# Reading an antibody interface with a DUF2442 protein

The starting design is an antibody Fv modelled across a helix and neighbouring strands of its target, a DUF2442 domain-containing protein from an Acidobacteriota bacterium. All structures and outcomes here are computational predictions, not experimental measurements.

Target: MKNILVRVVSAEYVKGYQLRVRFSDGEEKVVDFTRWIRGEMFKLLANKRQFKRFFIAGGTVCWPNGADIAPETLRNYDEASSAA

Starting design: VH: QVQLQQSDAELVKPGASVKISCKASGYDLTDFEMHWVKQKPEQGLEWIGYIYADDGDIKYNEKFKGKATLTADKSSSTAYMQLNSLTSEDSAVYFCKMDISDYWGQGTTLTVSS VL: DIVMTQSQKFMSTSLGNRVSVTCKASQNVGYDLAWFQQKPGQSPKTLIYSANNRHSGVPDRFTGSGSGTDFTLTINNVQSEDLAEYFCQQSEGSPNTFGGGTKLEIK

Predicted complex (target, then binder):
């Protein structure tokens, strides 16, 4: 069972609510965070200038308001569904 | 691709005003702050302030209040910085910059000479 | 104002080496730290933002690290085109402030 070694090592803003995320094993994917912008904790990030203020800490993507996403959630993200 | 195209170099007399433009292409000007930076030869970089064209939010470095006025025109995707009451201390290269830490314009050289 | 100190104004290295440019903030700026490269006669170019995120198109040999008050830009496998001045900038406090710069010379 593969799980505990997943870490985000870097990310790059692409456009809209999309980040290109790189993992510790060299995998890279474009994640569209639009699906996460609906909750109270994440609604501030609907403002793109706030969304773009992400940083990498604790092996994942974080924002100054305290929001973060589990690295496993990002690793399991299906690029094909966002690209359609 | 993102591009910030600034207006041409200016040579002006003390006491005059100048308006430097920064035309954004490759993204929506209203999505991010437009920042302005001053660079004097051999003296490094100074942050002037930003404008967020979406809602008109503006922040100035206190040092530049009254000296600089930031505006933006959404319809032409262009940000502007006006510098007033020019002196030789205002001679510098001025840059626009997309957001806090993103793309830079090519710079506009301002020379104030008597 | 938050003072950003780059203690090494001038550094010299050889092709293929690894160099580290440091930047120290006078108070905690969290991750609100960026690194810029400026080649002679050119505008600055963003290398790193949010302390450790590479800007689009920046080679993997550039890495940013640190948080709070102590930050490092590391350049692995230095190339001839890396001849430039490197600046840090904090954006936690107003006014945003820049380090004094570090000029990298390549032998």
């Amino acid at each position: 069972m593969k799980n505990i070694l997943v870490r985000v090592v870097s990310a790059e803003y692409v456009k809209g609510y999309q980040l290109r995320v790189r993992f510790s094993d060299g995998e890279e994917k474009v994640v569209d965070f639009t699906r996460w912008i609906r909750g109270e904790m994440f609604k501030l990030l609907a403002n793109k200038r706030q969304f773009k203020r992400f940083f990498i800490a604790g092996g994942t993507v974080c924002w100054p308001n305290g929001a973060d996403i589990a690295p496993e959630t990002l690793r399991n993200y299906d690029e094909a569904s966002s690209a359609a | 691709q993102v591009q910030l195209q600034q207006s041409d170099a200016e040579l002006v007399k003390p006491g005059a005003s100048v308006k430097i433009s920064c035309k954004a292409s490759g993204y929506d000007l209203t999505d991010f702050e437009m920042h302005w930076v001053k660079q004097k030869p051999e003296q490094g970089l100074e942050w002037i302030g930003y404008i967020y064209a979406d809602d008109g939010d503006i922040k100035y470095n206190e040092k530049f209040k009254g000296k600089a006025t930031l505006t933006a025109d959404k319809s032409s995707s262009t940000a502007y910085m006006q510098l007033n009451s020019l002196t030789s201390e205002d001679s510098a290269v001025y840059f626009c910059k997309m957001d806090i830490s993103d793309y830079w314009g090519q710079g506009t050289t301002l020379t104030v000479s008597s | 104002d938050i003072v950003m100190t780059q203690s090494q104004k001038f550094m010299s290295t050889s092709l293929g080496n690894r160099v580290s440019v440091t930047c120290k903030a006078s108070q905690n700026v969290g991750y609100d730290l960026a690194w810029f490269q400026q080649k002679p006669g050119q505008s600055p170019k963003t290398l790193i933002y949010s302390a450790n995120n590479r800007h689009s198109g920046v080679p993997d040999r550039f890495t940013g690290s640190g948080s709070g008050t102590d930050f490092t830009l590391t350049i692995n496998n230095v190339q001839s085109e890396d001849l430039a001045e490197y600046f840090c900038q904090q954006s936690e406090g107003s006014p945003n402030t820049f380090g004094g710069g570090t000029k990298l010379e390549i032998k």

Numbering runs sequentially along each chain. Antibody residues are labelled heavy or light, and unlabelled residues belong to the target. Acidic heavy-chain side chains face the helix's Lys48, Arg49, Lys52 and Arg53, while light CDR-L2 hydrogen-bonds to backbone along the strands.

Each mutant is built on and compared with the template, the best design so far.

## The basic helix and neighbouring strands

The first mutant changes heavy aspartate 99 to glutamine and light asparagine 53 to valine. The aspartate forms salt bridges with Lys52 and Arg53; the asparagine hydrogen-bonds to Ala11's backbone and touches Phe54. The calculation strongly disfavors the pair. No reliable pose emerges, perhaps because glutamine lacks the charge and valine's side chain cannot hydrogen-bond.

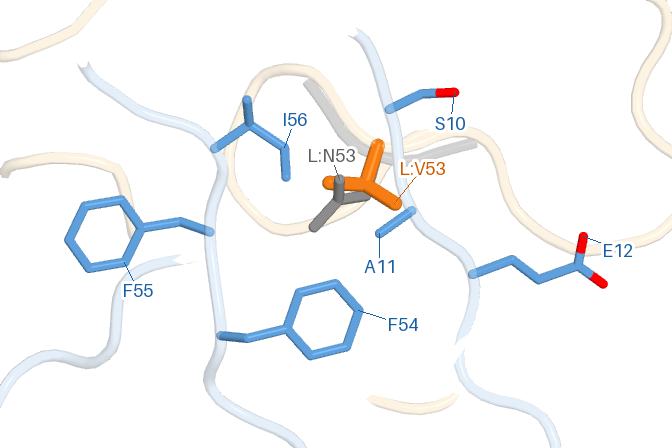
Light asparagine 53 to valine is overlaid on the template's pose near Ala11 and Phe54, with the old side chain gray, the new orange and the target blue. Throughout, dashed lines are the polar contacts of just the one model drawn; a bond that most other predictions lack is treated as absent in the text.

Next, heavy tyrosine 27 to phenylalanine accompanies light tyrosine 49 to glycine. The former has no stable contact; the latter, a framework residue, touches Phe54 and bonds to Tyr13's backbone. This mutant is favored and becomes the template. Neither new residue holds the target, but the pose shifts: heavy Asp31's backbone bonds to Lys52, heavy Tyr50 bonds to Arg49, and heavy Phe32 leaves Lys48 and Arg49. Removing the framework ring may let the antibody resettle.

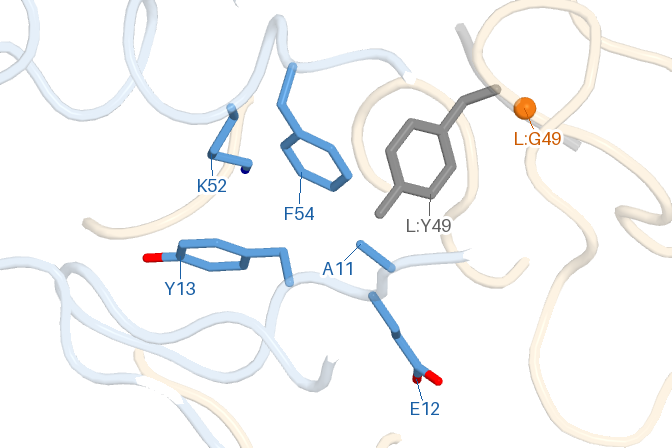
Light tyrosine 49 to glycine is shown beside Tyr13 and Phe54.

Heavy tyrosine 52 to phenylalanine comes with light glycine 49 to tyrosine and light asparagine 53 to serine. The old tyrosine rests on Arg49, the glycine has no lasting contact, and the asparagine meets Ser10, Ala11 and Ile56. The combination is strongly disfavored, with no dependable pose. Serine may be too short to reach Ala11, or the restored ring may oppose the shifted pose.

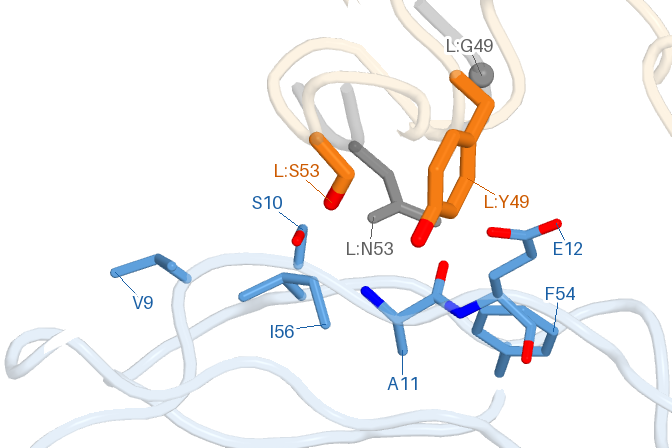
Light asparagine 53 to serine and glycine 49 to tyrosine are overlaid near Ala11 and Phe54.

## The heavy loops and their light-chain partners

Heavy phenylalanine 32 to tyrosine alters a ring lying against Tyr13 and Lys52. With it come light tyrosine 31 to asparagine, at Phe55, and light asparagine 52 to serine, at Ile56's backbone. The calculation disfavors them. Heavy Tyr32 bonds to Val14's backbone and light Asn31 still meets Phe55, but light Ser52 loses the Ile56 hydrogen bond, one plausible cost.

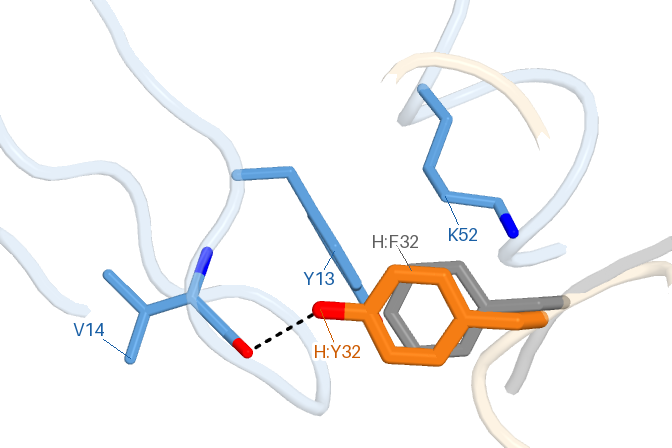
Heavy phenylalanine 32 to tyrosine appears with Tyr13, Val14 and Lys52.

Heavy phenylalanine 32 to serine removes that same ring, while heavy glutamate 33 to tyrosine replaces a salt-bridge partner of Arg49. Strongly disfavored, this mutant cannot be placed reliably. Losing packing and charge together probably undermines CDR-H1.

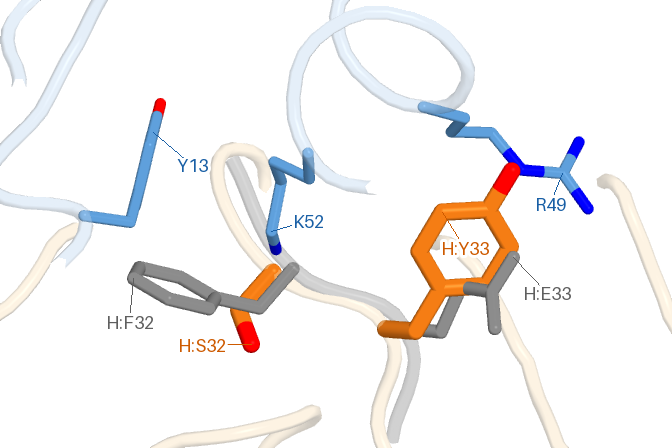
Heavy phenylalanine 32 to serine and glutamate 33 to tyrosine are overlaid near Tyr13 and Arg49.

Heavy tyrosine 52 to arginine and heavy aspartate 57 to glutamine replace a ring and a charge facing Arg49; light serine 56 to threonine changes a residue grazing Glu12. The calculation is about indifferent, so the template stays. Both heavy positions disengage while light Thr56 bonds to Glu12, suggesting that the lost contacts are dispensable or compensated.

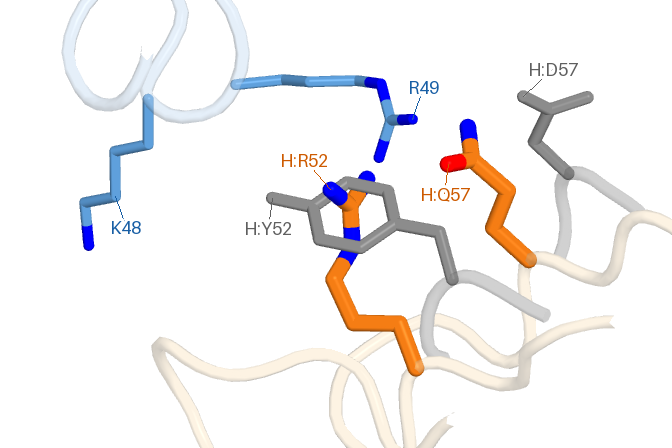
Heavy tyrosine 52 to arginine and aspartate 57 to glutamine appear with Lys48 and Arg49.

Heavy aspartate 31 to glycine is paired with heavy tyrosine 50 to methionine. The aspartate salt-bridges Lys48, and the tyrosine hydrogen-bonds to Arg49. The result is disfavored. Glycine keeps the backbone bond to Lys52, but methionine only brushes Arg49; losing both polar side chains likely matters.

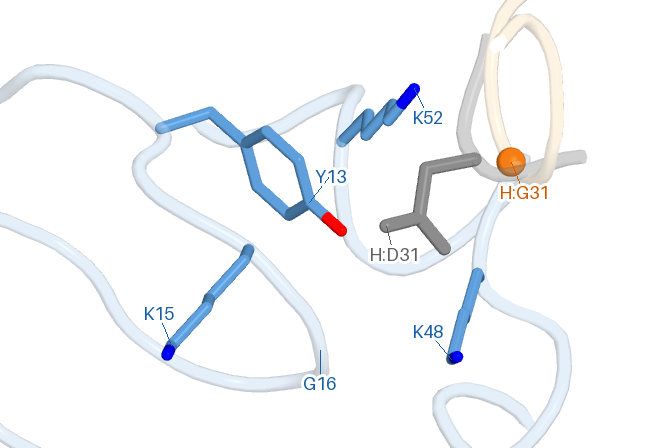
Heavy aspartate 31 to glycine is shown with Lys48 and Lys52.

Another mutant takes heavy aspartate 31 to tyrosine, heavy aspartate 55 to threonine and light asparagine 53 to arginine. The originals respectively pair with Lys48, graze Arg49 and bond to Ala11. The calculation strongly disfavors it and finds no convincing pose. The larger side chains may fit poorly where short polar ones sat.

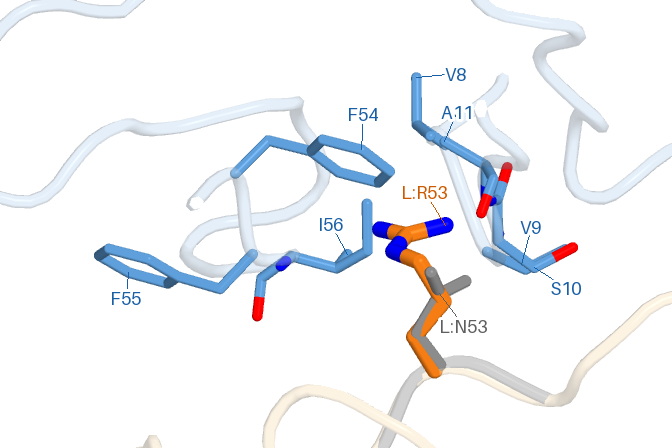
Light asparagine 53 to arginine is overlaid near Ser10, Ala11 and Ile56.

Heavy aspartate 31 to threonine and light asparagine 52 to phenylalanine replace partners of Lys48 and Ile56's backbone. These mutations are strongly disfavored, leaving the pose uncertain. Threonine's missing charge and phenylalanine's inability to hydrogen-bond could each contribute.

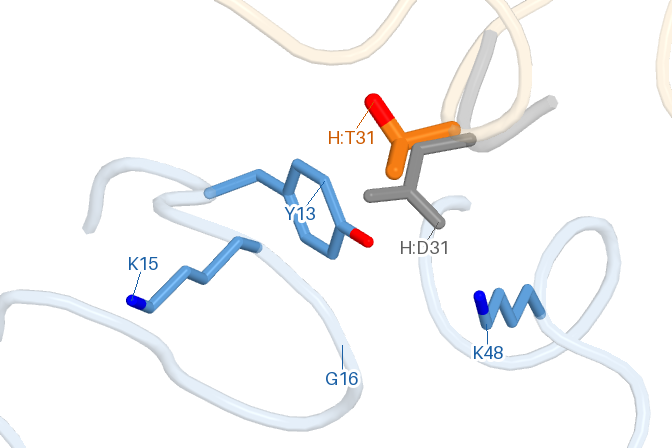
Heavy aspartate 31 to threonine is overlaid near Lys15 and Lys48.

## Along the helix, from Lys48 to Arg53

Heavy aspartate 99 to tryptophan and light aspartate 32 to serine remove acids paired with Lys52 and Arg53, respectively. The mutant is neither favored nor disfavored, and is not kept. Tryptophan lies against Arg53, and this packing may offset the lost salt bridges, which include heavy Asp31's to Lys48.

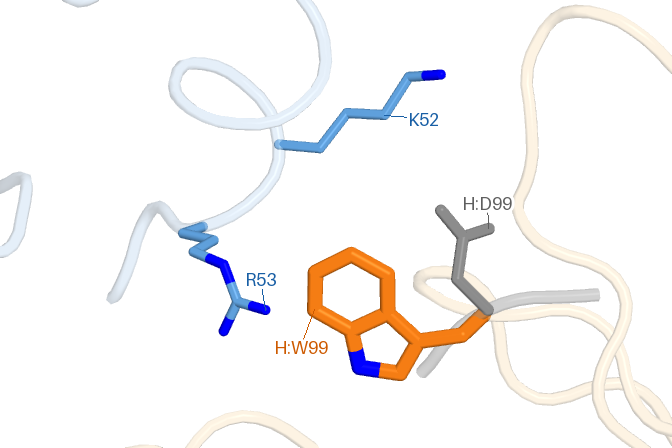
Heavy aspartate 99 to tryptophan appears beside Lys52 and Arg53.

Heavy tyrosine 52 to phenylalanine returns, now with heavy isoleucine 100 to valine. The tyrosine leans on Arg49; the isoleucine has no persistent contact. The calculation favors this pair, making it the template. Heavy Phe52 reaches Lys48 as well as Arg49, heavy Val100 meets Tyr13 and Lys52, and heavy Asp31 settles against Tyr13 and Lys15. Trimming these side chains may allow closer seating, although heavy Tyr50 loses its Arg49 bond.

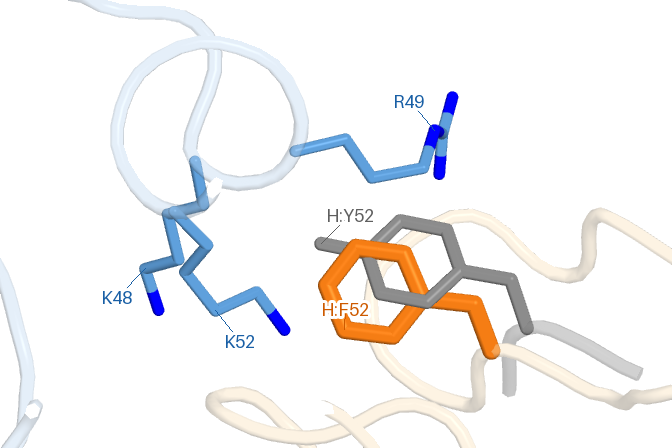
Heavy tyrosine 52 to phenylalanine is shown with Lys48 and Arg49.

Heavy threonine 30 to aspartate, heavy aspartate 57 to asparagine and light aspartate 32 to arginine follow. The threonine's backbone bonds to Lys48, the heavy aspartate skims Arg49, and the light aspartate salt-bridges Arg53. Favored by the calculation, all three enter the template. Heavy Asp30 keeps the backbone bond, heavy Asn57 rests against Arg49, and heavy Asp54 gains a salt bridge to Lys48. Light Arg32 packs against Arg53 despite their like charges; gains elsewhere may outweigh the repulsion.

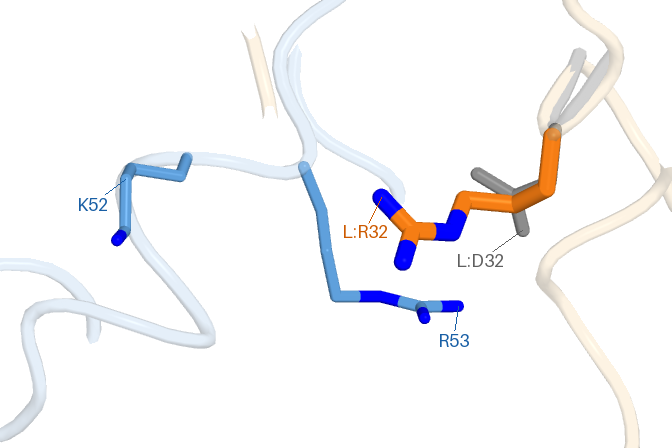
Light aspartate 32 to arginine appears with Lys52 and Arg53.

## Around Tyr13 and Phe55

Heavy phenylalanine 32 to aspartate, heavy phenylalanine 52 to tyrosine and light tyrosine 31 to phenylalanine change rings touching Tyr13, Lys48 and Phe55, respectively. This set is strongly disfavored. Light Phe31 adds Ala57 and heavy Tyr52 moves to Arg49, but heavy Asp32 merely grazes Lys52, and heavy Asp31 loses its packing. The missing ring against Tyr13 may have supported the whole loop.

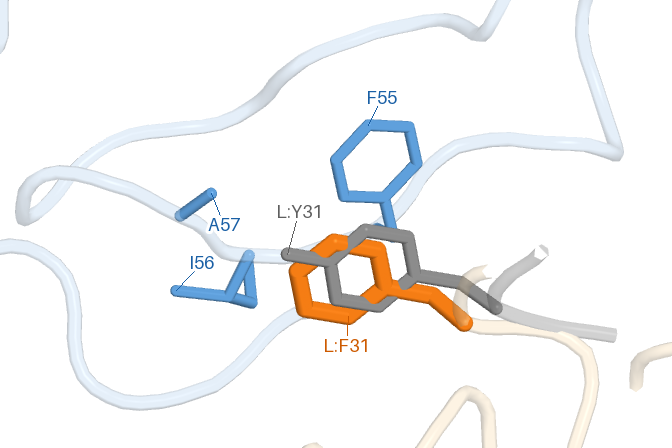
Light tyrosine 31 to phenylalanine is shown beside Phe55 and Ala57.

Heavy asparagine 57 to tryptophan, light arginine 32 to valine and light asparagine 53 to tyrosine replace partners of Arg49, Arg53 and Ala11, respectively. The calculation strongly disfavors the mutant, and no trustworthy pose results. Losing the amide at Ala11 is again a possible cause.

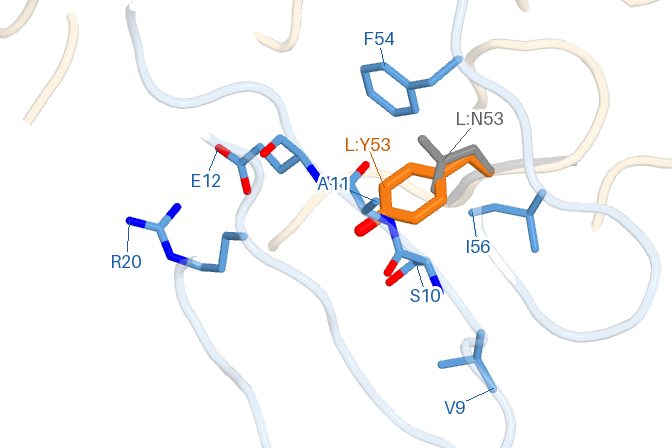
Light asparagine 53 to tyrosine is overlaid near Ser10 and Ala11.

Heavy aspartate 31 to glutamine joins light arginine 32 to tryptophan. The aspartate contacts Tyr13, Lys15, Gly16, Lys48 and Lys52; the arginine touches Arg53. The pair is disfavored. Tryptophan spreads over Arg53, Phe54, Phe55 and Pro64, and glutamine bonds to Tyr13, but these gains apparently cannot repay a looser modelled hold on Lys48.

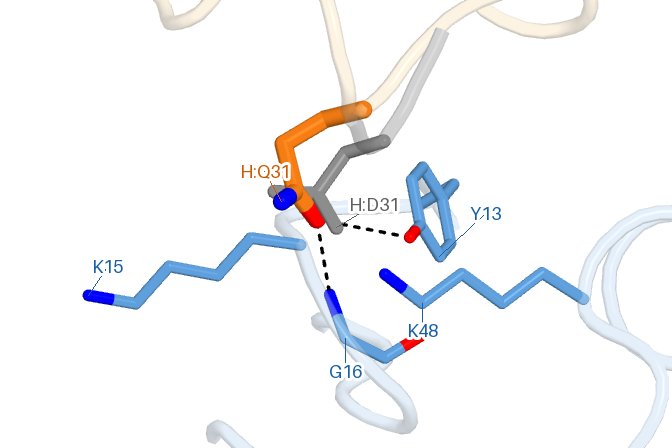
Heavy aspartate 31 to glutamine appears with Tyr13, Lys15, Gly16 and Lys48.

Heavy aspartate 31 to asparagine revisits that network, alongside heavy phenylalanine 32 to tyrosine, at Tyr13, and light serine 56 to aspartate, at the fringe of Glu12. The calculation strongly disfavors them. Heavy Asn31 trades the Lys48 salt bridge for a hydrogen bond, heavy Tyr32 bonds to Val14's backbone, and light Asp56 sits near the similarly negative Glu12. Poorer charge matching is a likely contributor.

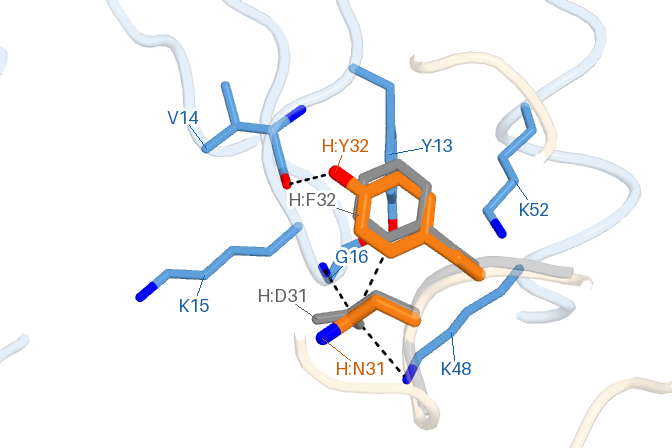
Heavy aspartate 31 to asparagine and phenylalanine 32 to tyrosine appear with Tyr13, Val14 and Lys48.

## The whole interface

The best design, strongly favored over the start, carries heavy Phe27, Asp30, Phe52, Asn57 and Val100, with light Arg32 and Gly49.

Final design: VH: QVQLQQSDAELVKPGASVKISCKASGFDLDDFEMHWVKQKPEQGLEWIGYIFADDGNIKYNEKFKGKATLTADKSSSTAYMQLNSLTSEDSAVYFCKMDVSDYWGQGTTLTVSS VL: DIVMTQSQKFMSTSLGNRVSVTCKASQNVGYRLAWFQQKPGQSPKTLIGSANNRHSGVPDRFTGSGSGTDFTLTINNVQSEDLAEYFCQQSEGSPNTFGGGTKLEIK

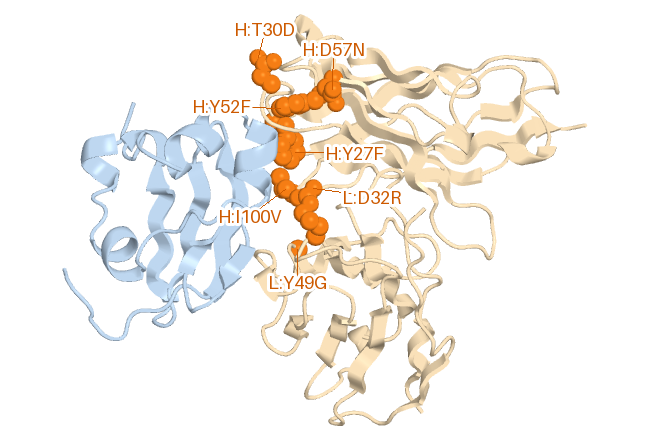
The final complex shows the target in pale blue, the antibody in pale orange and the mutated side chains as orange spheres.

Because mutations always come in groups, single-position lessons remain inferences. The predictions favor acids facing the basic helix: heavy Asp31 and Asp54 at Lys48, heavy Glu33 and Asp55 at Arg49, heavy Asp99 at Lys52 and light Glu92 at Arg53. They also favor nonpolar packing, from heavy Phe32 and Val100 at Tyr13 and heavy Phe52 at Lys48, and short amides, light Asn52 and Asn53, against strand backbone.

Avoid replacing heavy Asp31, heavy Phe32 or either of those asparagines, since every mutant doing so is disfavored, and be wary of an acid beside Glu12 or bulk at light position 49. The charges at heavy 57, heavy 99 and light 32 appear more negotiable. Predicted binding seems to depend more on how the loops sit together than on keeping every salt bridge.